A helical minibinder against a Pseudomonas Rieske protein

The starting design is a 94-residue minibinder that lays its fourth and fifth helices against a Rieske (2Fe-2S) protein from Pseudomonas. All structures and binding outcomes here are computer predictions, with nothing measured.

Target sequence: MNTAREVATDAPYIDVMAAADLPPGTQCVHVIGTRRVLLCHPQGQGIFAVSDMCPHARQPLSGGTMNGSSITCLKHGARFDLGNGQPLNGVCKKALQTFEIRIRDERIEVFLPVAP

Starting binder: MSLILKYMIEVGMSRKRVEEIVRFLRDIGRYDEVDRRIREVAPSLSGELMWYAILDVLEEYMKENPKRKYKEDEYYDVAYDIYEAFVEYVERNQ

Predicted structure:
């Protein structure tokens, strides 16, 4: 049976965009509820979802340079691991918020916690 | 109670950190102004607007006070902790 016609039942995964619309080397920002979420597809890696709010800069993280599975903020040079959010240089001490993702029916879906 | 306190307490921020943030904001004389800006933007339920509202106050203070007591990192840490408390509060309470 083709599941593409069914309403998504796996809350709290949120359908965001077609995976084909985020080719390797690109980023895309989505506002989901209260959060700005940055989707990152670095060359030679999977797709990651992180907060677009850099913990140490006014400027959003979007547009930052991606190298392997890391992203570097353009303004202050803080570097974070995209998979777990850990700071990778001494510029920022706070971790970047990350979100789980999955690809389902060629769509990128992002896991966001729901209220208890 | 102020919205600053409300968000931090409701999400379970540690008592020590709540006290540090309150003391920080009172030391720089911006507690009431931050609370006012938070109150103005809170109905939007937008993390982005909240982040910028808090930063507008704190960055203006840093610009006006170049010989300030606290390092720049501490202003961003405080802003981020309040912002994150707001976002978490909204997610818990819809």
């Amino acid at each position: 049976m083709n599941t593409a016609r069914e309403v998504a039942t796996d809350a709290p995964y949120i359908d965001v965009m077609a995976a084909a619309d985020l080719p390797p080397g690109t980023q895309c920002v989505h506002v989901i509820g209260t959060r700005r979420v940055l989707l990152c597809h670095p060359q030679g890696q999977g797709i990651f979802a992180v907060s677009d709010m850099c913990p140490h800069a006014r400027q959003p993280l979007s547009g930052g340079t991606m190298n392997g599975s890391s992203i570097t903020c353009l303004k202050h040079g803080a570097r974070f691991d995209l998979g777990n959010g850990q700071p990778l240089n001494g510029v920022c001490k706070k971790a970047l918020q990350t979100f789980e993702i999955r690809i389902r029916d060629e769509r990128i879906e992002v896991f966001l916690p729901v209220a208890p | 109670m102020s919205l600053i306190l409300k968000y931090m307490i409701e999400v379970g921020m540690s008592r020590k950190r709540v006290e540090e943030i309150v003391r920080f904001l009172r030391d720089i004389g911006r507690y009431d102004e931050v609370d006012r800006r938070i109150r103005e933007v809170a109905p939007s339920l937008s993390g982005e607007l909240m982040w910028y509202a808090i930063l507008d106050v704190l960055e203006e203070y840093m610009k006006e006070n170049p010989k300030r007591k606290y390092k720049e990192d501490e202003y961003y840490d405080v802003a981020y902790d309040i912002y994150e408390a707001f976002v978490e509060y909204v997610e818990r309470n819809q």

In the middle of the interface, binder residues W51 and Y83 rest on target M53, while binder Y76 and Y80 cover the target loop from P55 to A57. Binder Y52, L55, D56 and E59 gather around target R58. Further salt bridges join binder E48, D81 and E91 to target R36, K94 and R35 respectively, and binder G47 shares a main-chain hydrogen bond with target T34. Each candidate is made from the best design so far, the baseline, and compared with it.

The first candidate pairs W51Y with L55V in helix 4, and the predicted effect is neutral. The tyrosine stays on target M53 and adds a hydrogen bond to the backbone of A57, while the valine still reaches target R58. Binder Y52 and Y80 gain contacts, but E59 loses its packing against that arginine. Gains and losses may cancel, and neither replacement is kept.

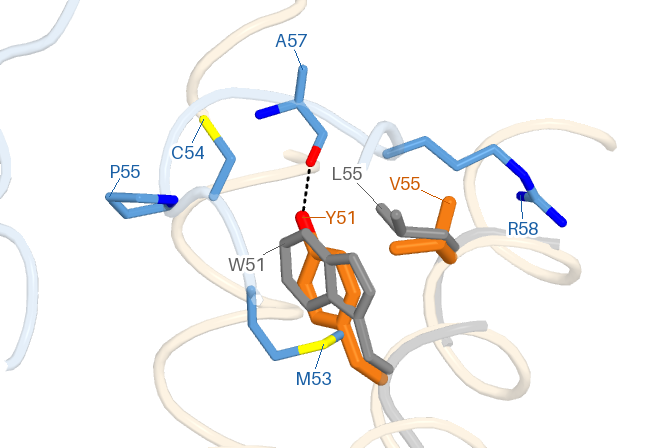
W51Y and L55V beside target M53, A57 and R58, with old side chains gray, new ones orange and target residues blue. The close-ups each come from a single predicted structure, whose polar contacts are dashed; some don't hold up in repeat predictions, and the text doesn't count them.

E48D, also in helix 4, has a negative predicted effect. The shorter acid retains the packing and salt bridge with target R36 and even picks up M53, so the contacts do not explain the decline.

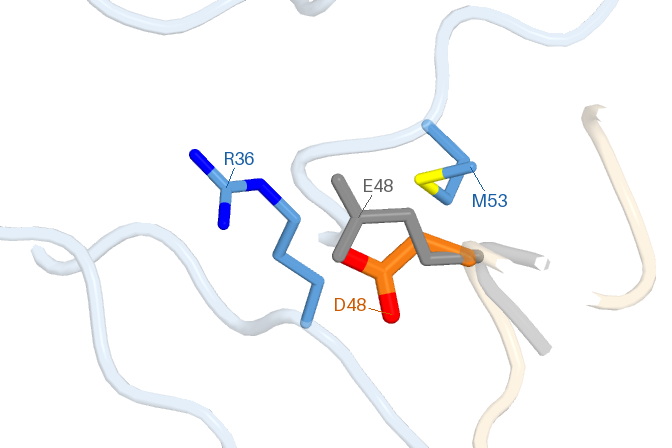
E48D with target R36 and M53.

For D77Y in helix 5, the prediction is positive. The aspartate only lay against target K94, whereas the tyrosine spreads over H56, K93 and K94 and hydrogen-bonds to the K93 backbone. Binder Y80 gives up its own contact with K94. Lysines have long hydrocarbon stems, which probably make a good bed for a ring. Y77 joins the baseline.

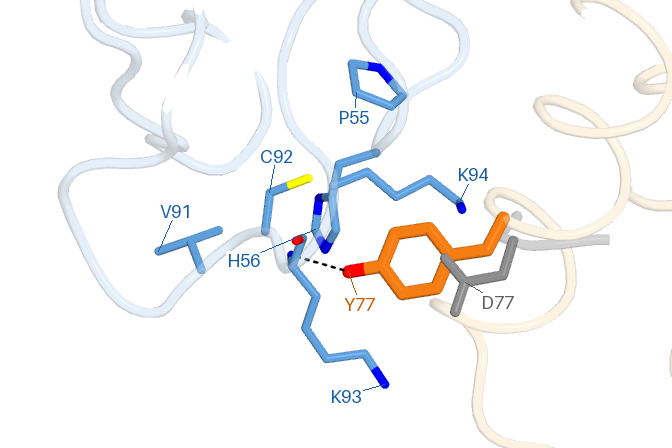
D77Y among target H56, K93 and K94.

Combining D73E and E84G in helix 5 gives a strongly negative prediction. In the baseline, binder D73 hydrogen-bonds to target H56 and binder E84 forms a salt bridge with target R35, but the candidate cannot be placed reliably on the target. Glycine removes a charge and may loosen the helix, though this pair alone cannot tell us which replacement matters.

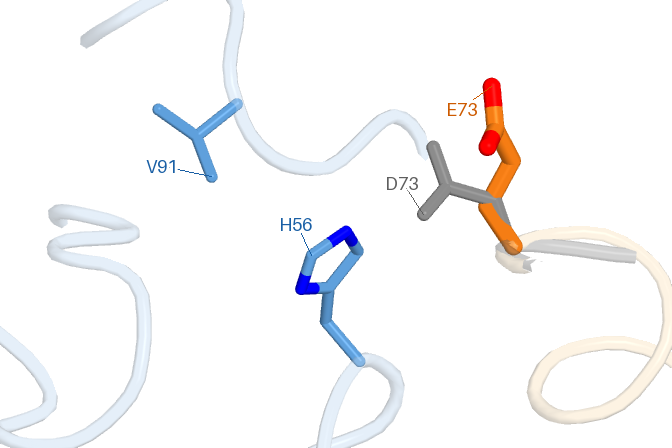
D73E near target H56 and V91, with the candidate laid onto the earlier design's pose.

The predicted effect of L55K in helix 4 is also strongly negative. The leucine lay against target R58, and with lysine no dependable binding arrangement emerges. Since valine was tolerated here alongside W51Y, the likely trouble is a positive charge placed next to the arginine.

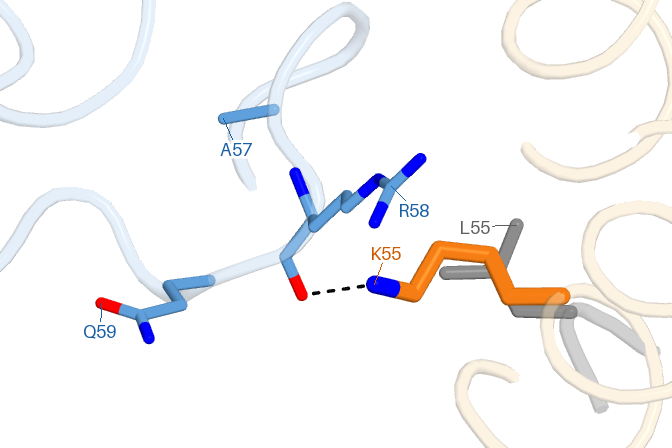
L55K beside target A57, R58 and Q59.

Y52W, one turn earlier in that helix, comes out negative in the prediction. Either ring leans on target R58. Elsewhere, binder V87 gains target T34 and binder E48 loses target M53, so the bulkier indole may shift how the helices sit.

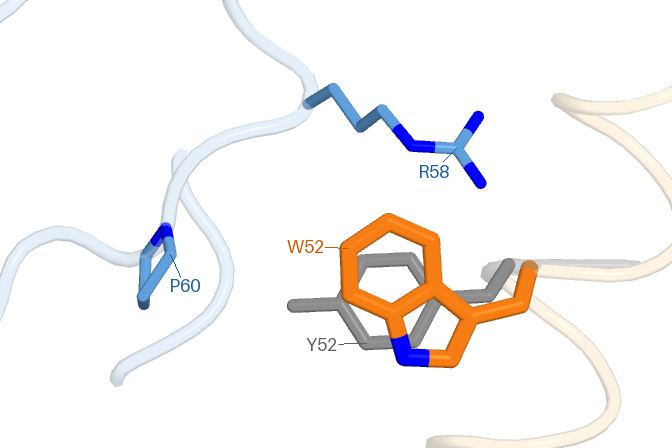
Y52W with target R58 and P60.

On its own, D73E leaves predicted binding about unchanged and is not retained. The longer acid trades the hydrogen bond and packing with target H56 for a salt bridge to K93. This suggests that the earlier large loss came from E84G, or from the two replacements together.

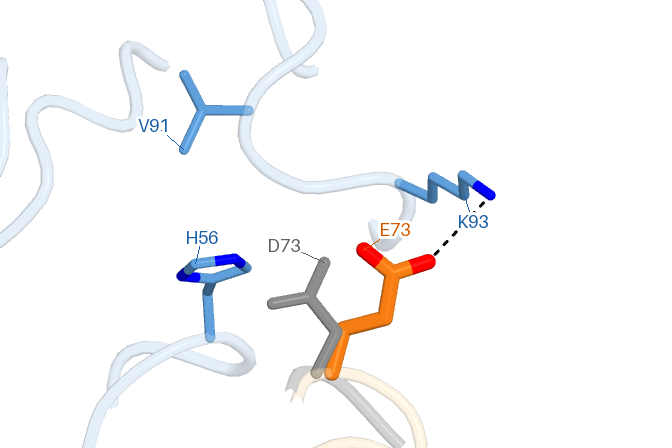
D73E with target H56, V91 and K93.

Y83E with E91S, both in helix 5, has a strongly negative predicted effect. The pair removes a ring from target M53 and a salt bridge from target R35, and the complex no longer has a well-defined arrangement. Either loss could be responsible.

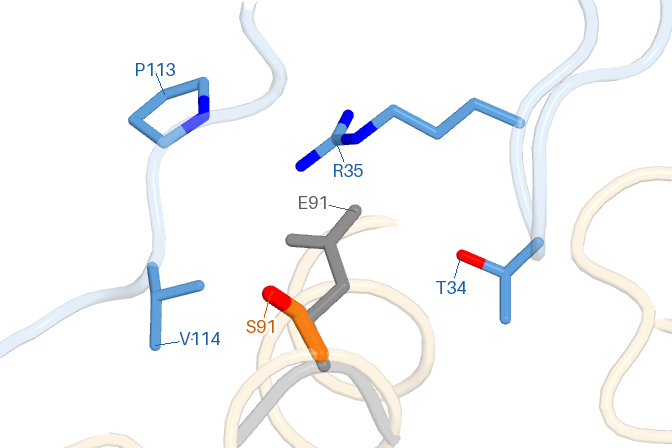
E91S near target T34, R35 and V114, with the candidate superimposed on the earlier design's pose.

For Y77I with E91T, the computed effect is again strongly negative. Isoleucine only grazes target P55 and K94, giving up the tyrosine's broad coverage and backbone hydrogen bond. Threonine brushes target T34 and R35 but cannot replace the salt bridge. Helix 5 thus loses contacts at two distant points, whose costs cannot be separated.

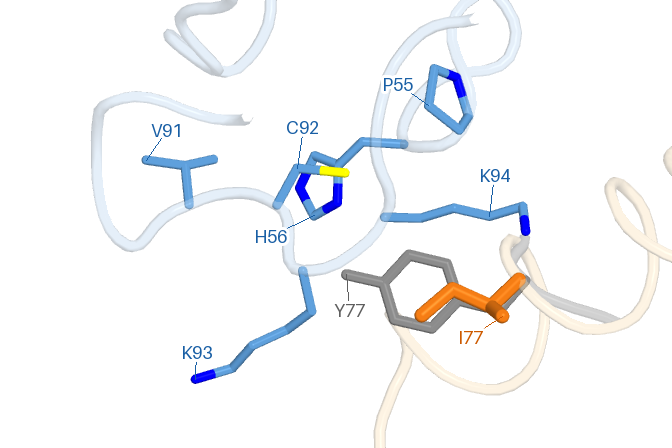
Y77I among target P55, H56, K93 and K94.

Back in helix 4, W51F has a positive predicted effect. Phenylalanine sits on target M53 as tryptophan did, and the gains appear around it: binder Y52, Y80 and V87 now reach target M53, C54 and T34 respectively. A smaller, wholly nonpolar ring may let the helices settle more snugly. Tyrosine brought no net gain here, but it carries a hydroxyl and came with L55V. F51 is carried forward with Y77.

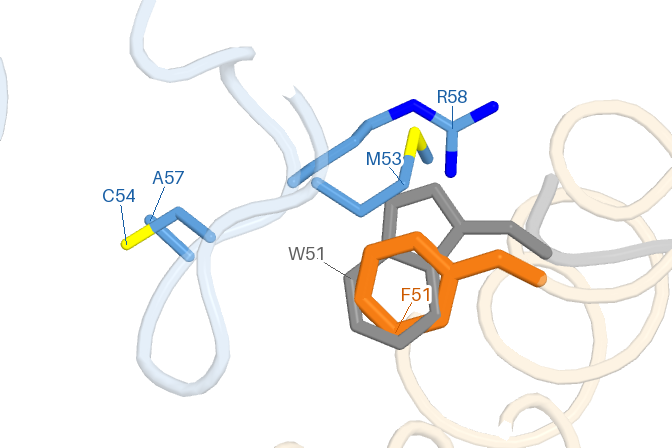
W51F beside target M53, C54, A57 and R58.

Y83Q in helix 5 turns the prediction sharply negative. With the ring that covered target M53 gone, the binder has no reliable placement. Both candidates that put a flexible polar side chain here fare badly, which suggests that the methionine needs a broad hydrophobic partner.

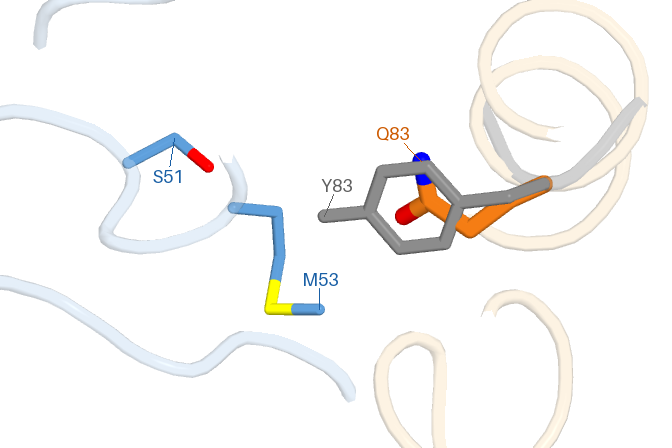
Y83Q near target S51 and M53, with the candidate overlaid on the earlier design's pose.

One turn away, Y80L is likewise predicted to be strongly negative. The tyrosine spanned target M53, C54 and P55, while leucine keeps only P55 of these and touches K94. Binder E48 also comes off target M53. Hydrophobic character alone seems insufficient, and the ring's reach and flat face probably matter.

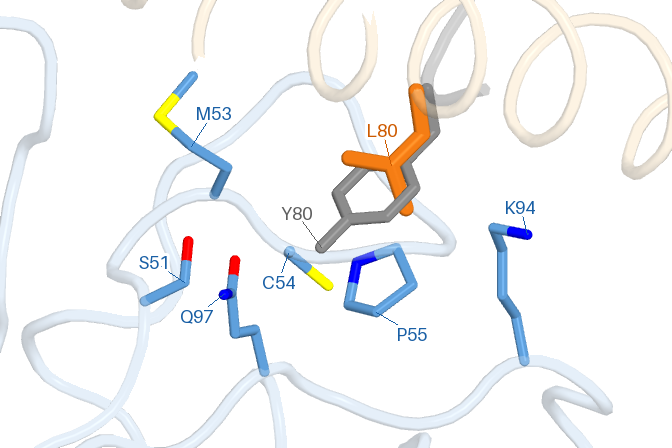
Y80L with target M53, C54, P55 and K94.

Y77F has a negative predicted effect. Without the hydroxyl, the hydrogen bond to the target's K93 backbone disappears, and the ring leaves H56 and K93 to lie on P55, C92 and K94. Taken with the aspartate and isoleucine results, this suggests that the site rewards both the ring and its polar tip.

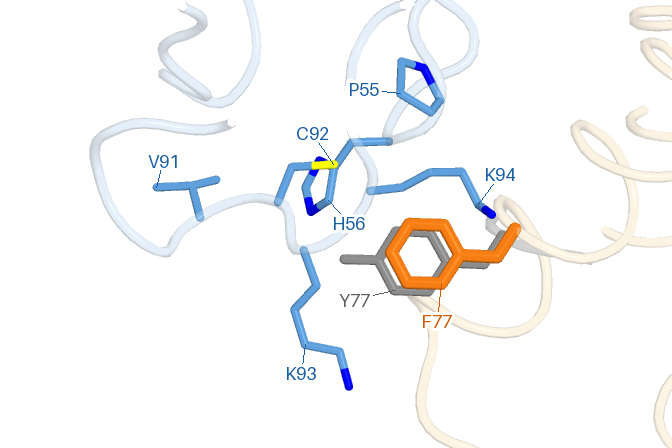
Y77F among target P55, H56, C92, K93 and K94.

F24L in helix 2 comes with E88Q in helix 5, and the predicted effect is positive. Binder position 24 has no consistent target contact before or after, and position 88 only skims target R35 in either form. Binder Y76 actually loses its contact with target R58. The contacts do not account for the gain, and neither replacement can take sole credit. Both enter the baseline.

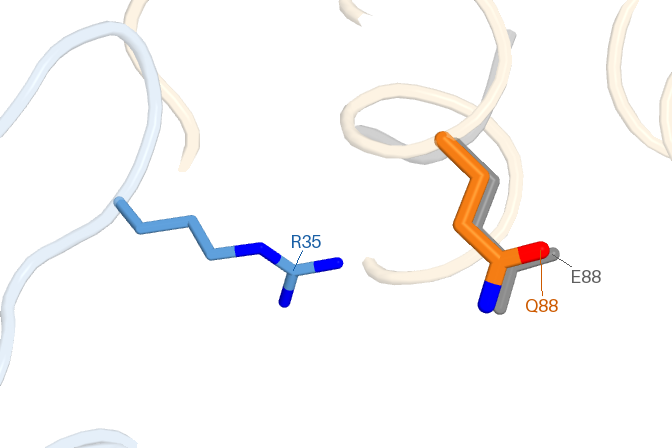
E88Q beside target R35.

With G47N in helix 4, the prediction is strongly negative. The glycine's backbone was hydrogen-bonded to that of target T34, and the candidate finds no convincing position on the target. Such a close approach of two main chains probably leaves little room for a side chain.

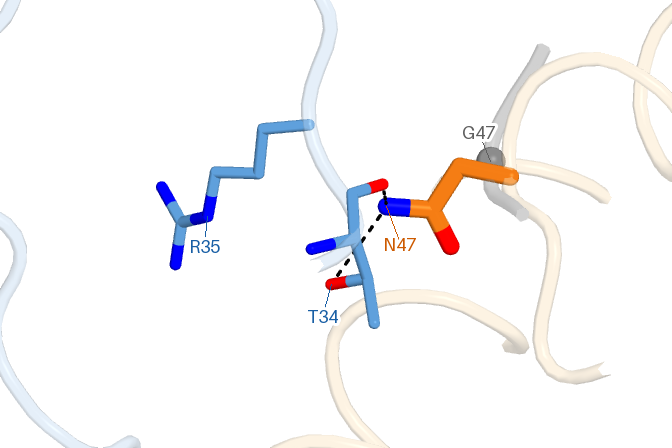
G47N with target T34 and R35.

V87L in helix 5, together with Q94R at the binder's C terminus, has a large negative predicted effect. The valine nestled against target T34 and R35, the glutamine had no lasting contact, and the new complex is too uncertain to interpret. Leucine may crowd the site, or the added positive charge may be unwelcome near this basic surface.

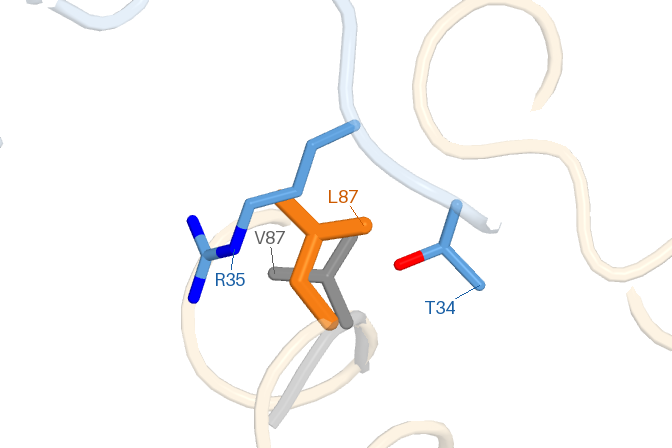
V87L near target T34 and R35, with the candidate laid onto the earlier design's pose.

The computed effect of E59Y in helix 4 is negative. A salt bridge to target R58 becomes simple packing, and binder Y52 loses its hydrogen bond to that arginine's backbone. Binder Y77 and Y80 also slip off target P55 and C54. At this position, charge pairing appears to be worth more than another ring.

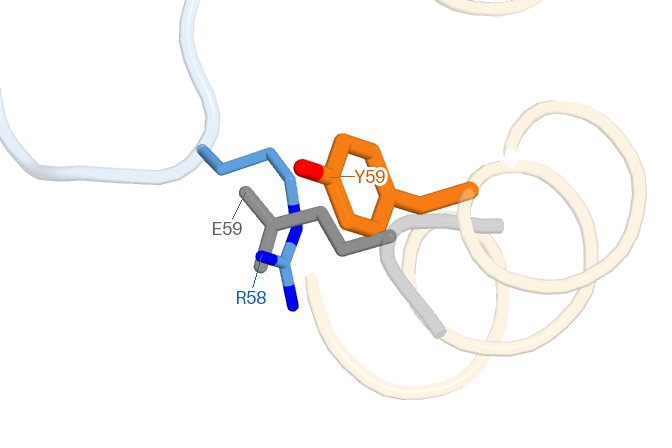
E59Y beside target R58.

The best design overall carries F24L, W51F, D77Y and E88Q. Its predicted binding is far better than that of the starting design, and its interface is modelled with confidence.

Final binder: MSLILKYMIEVGMSRKRVEEIVRLLRDIGRYDEVDRRIREVAPSLSGELMFYAILDVLEEYMKENPKRKYKEDEYYYVAYDIYEAFVQYVERNQ

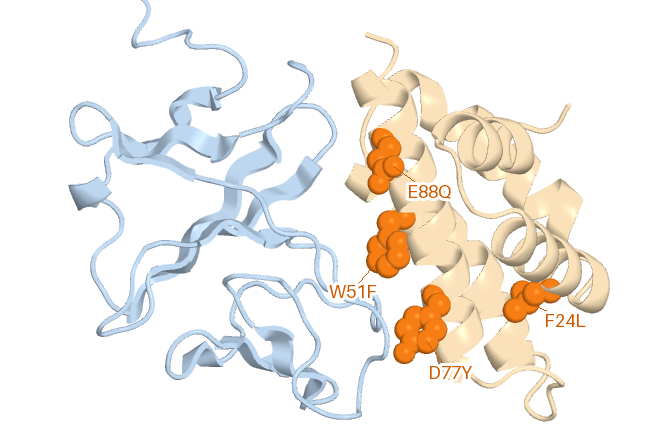
The final complex, with the target pale blue, the binder pale orange and the side chains that differ from the start as orange spheres.

The predictions favor a binder with an aromatic centre over the target loop from M53 to R58. That means phenylalanine at binder position 51 and tyrosines at 52, 80 and 83, along with Y76, which was never varied. A further tyrosine at 77 covers the neighbouring target lysines and bonds to the K93 backbone. Around this centre, the favored design sets acids against the target's basic residues: binder E48 against R36, D56 and E59 against R58, E74 against K93, D81 against K94, and E84 and E91 against R35, although most of these pairs were not tested singly. Near target T34, the predictions favor glycine at binder position 47 and, less certainly, valine at 87, while position 55 is best kept nonpolar. They disfavor lysine beside target R58, tryptophan at binder 51 or 52, a shorter acid at 48, a ring in place of the acid at 59, and the loss of a ring at 77, 80 or 83.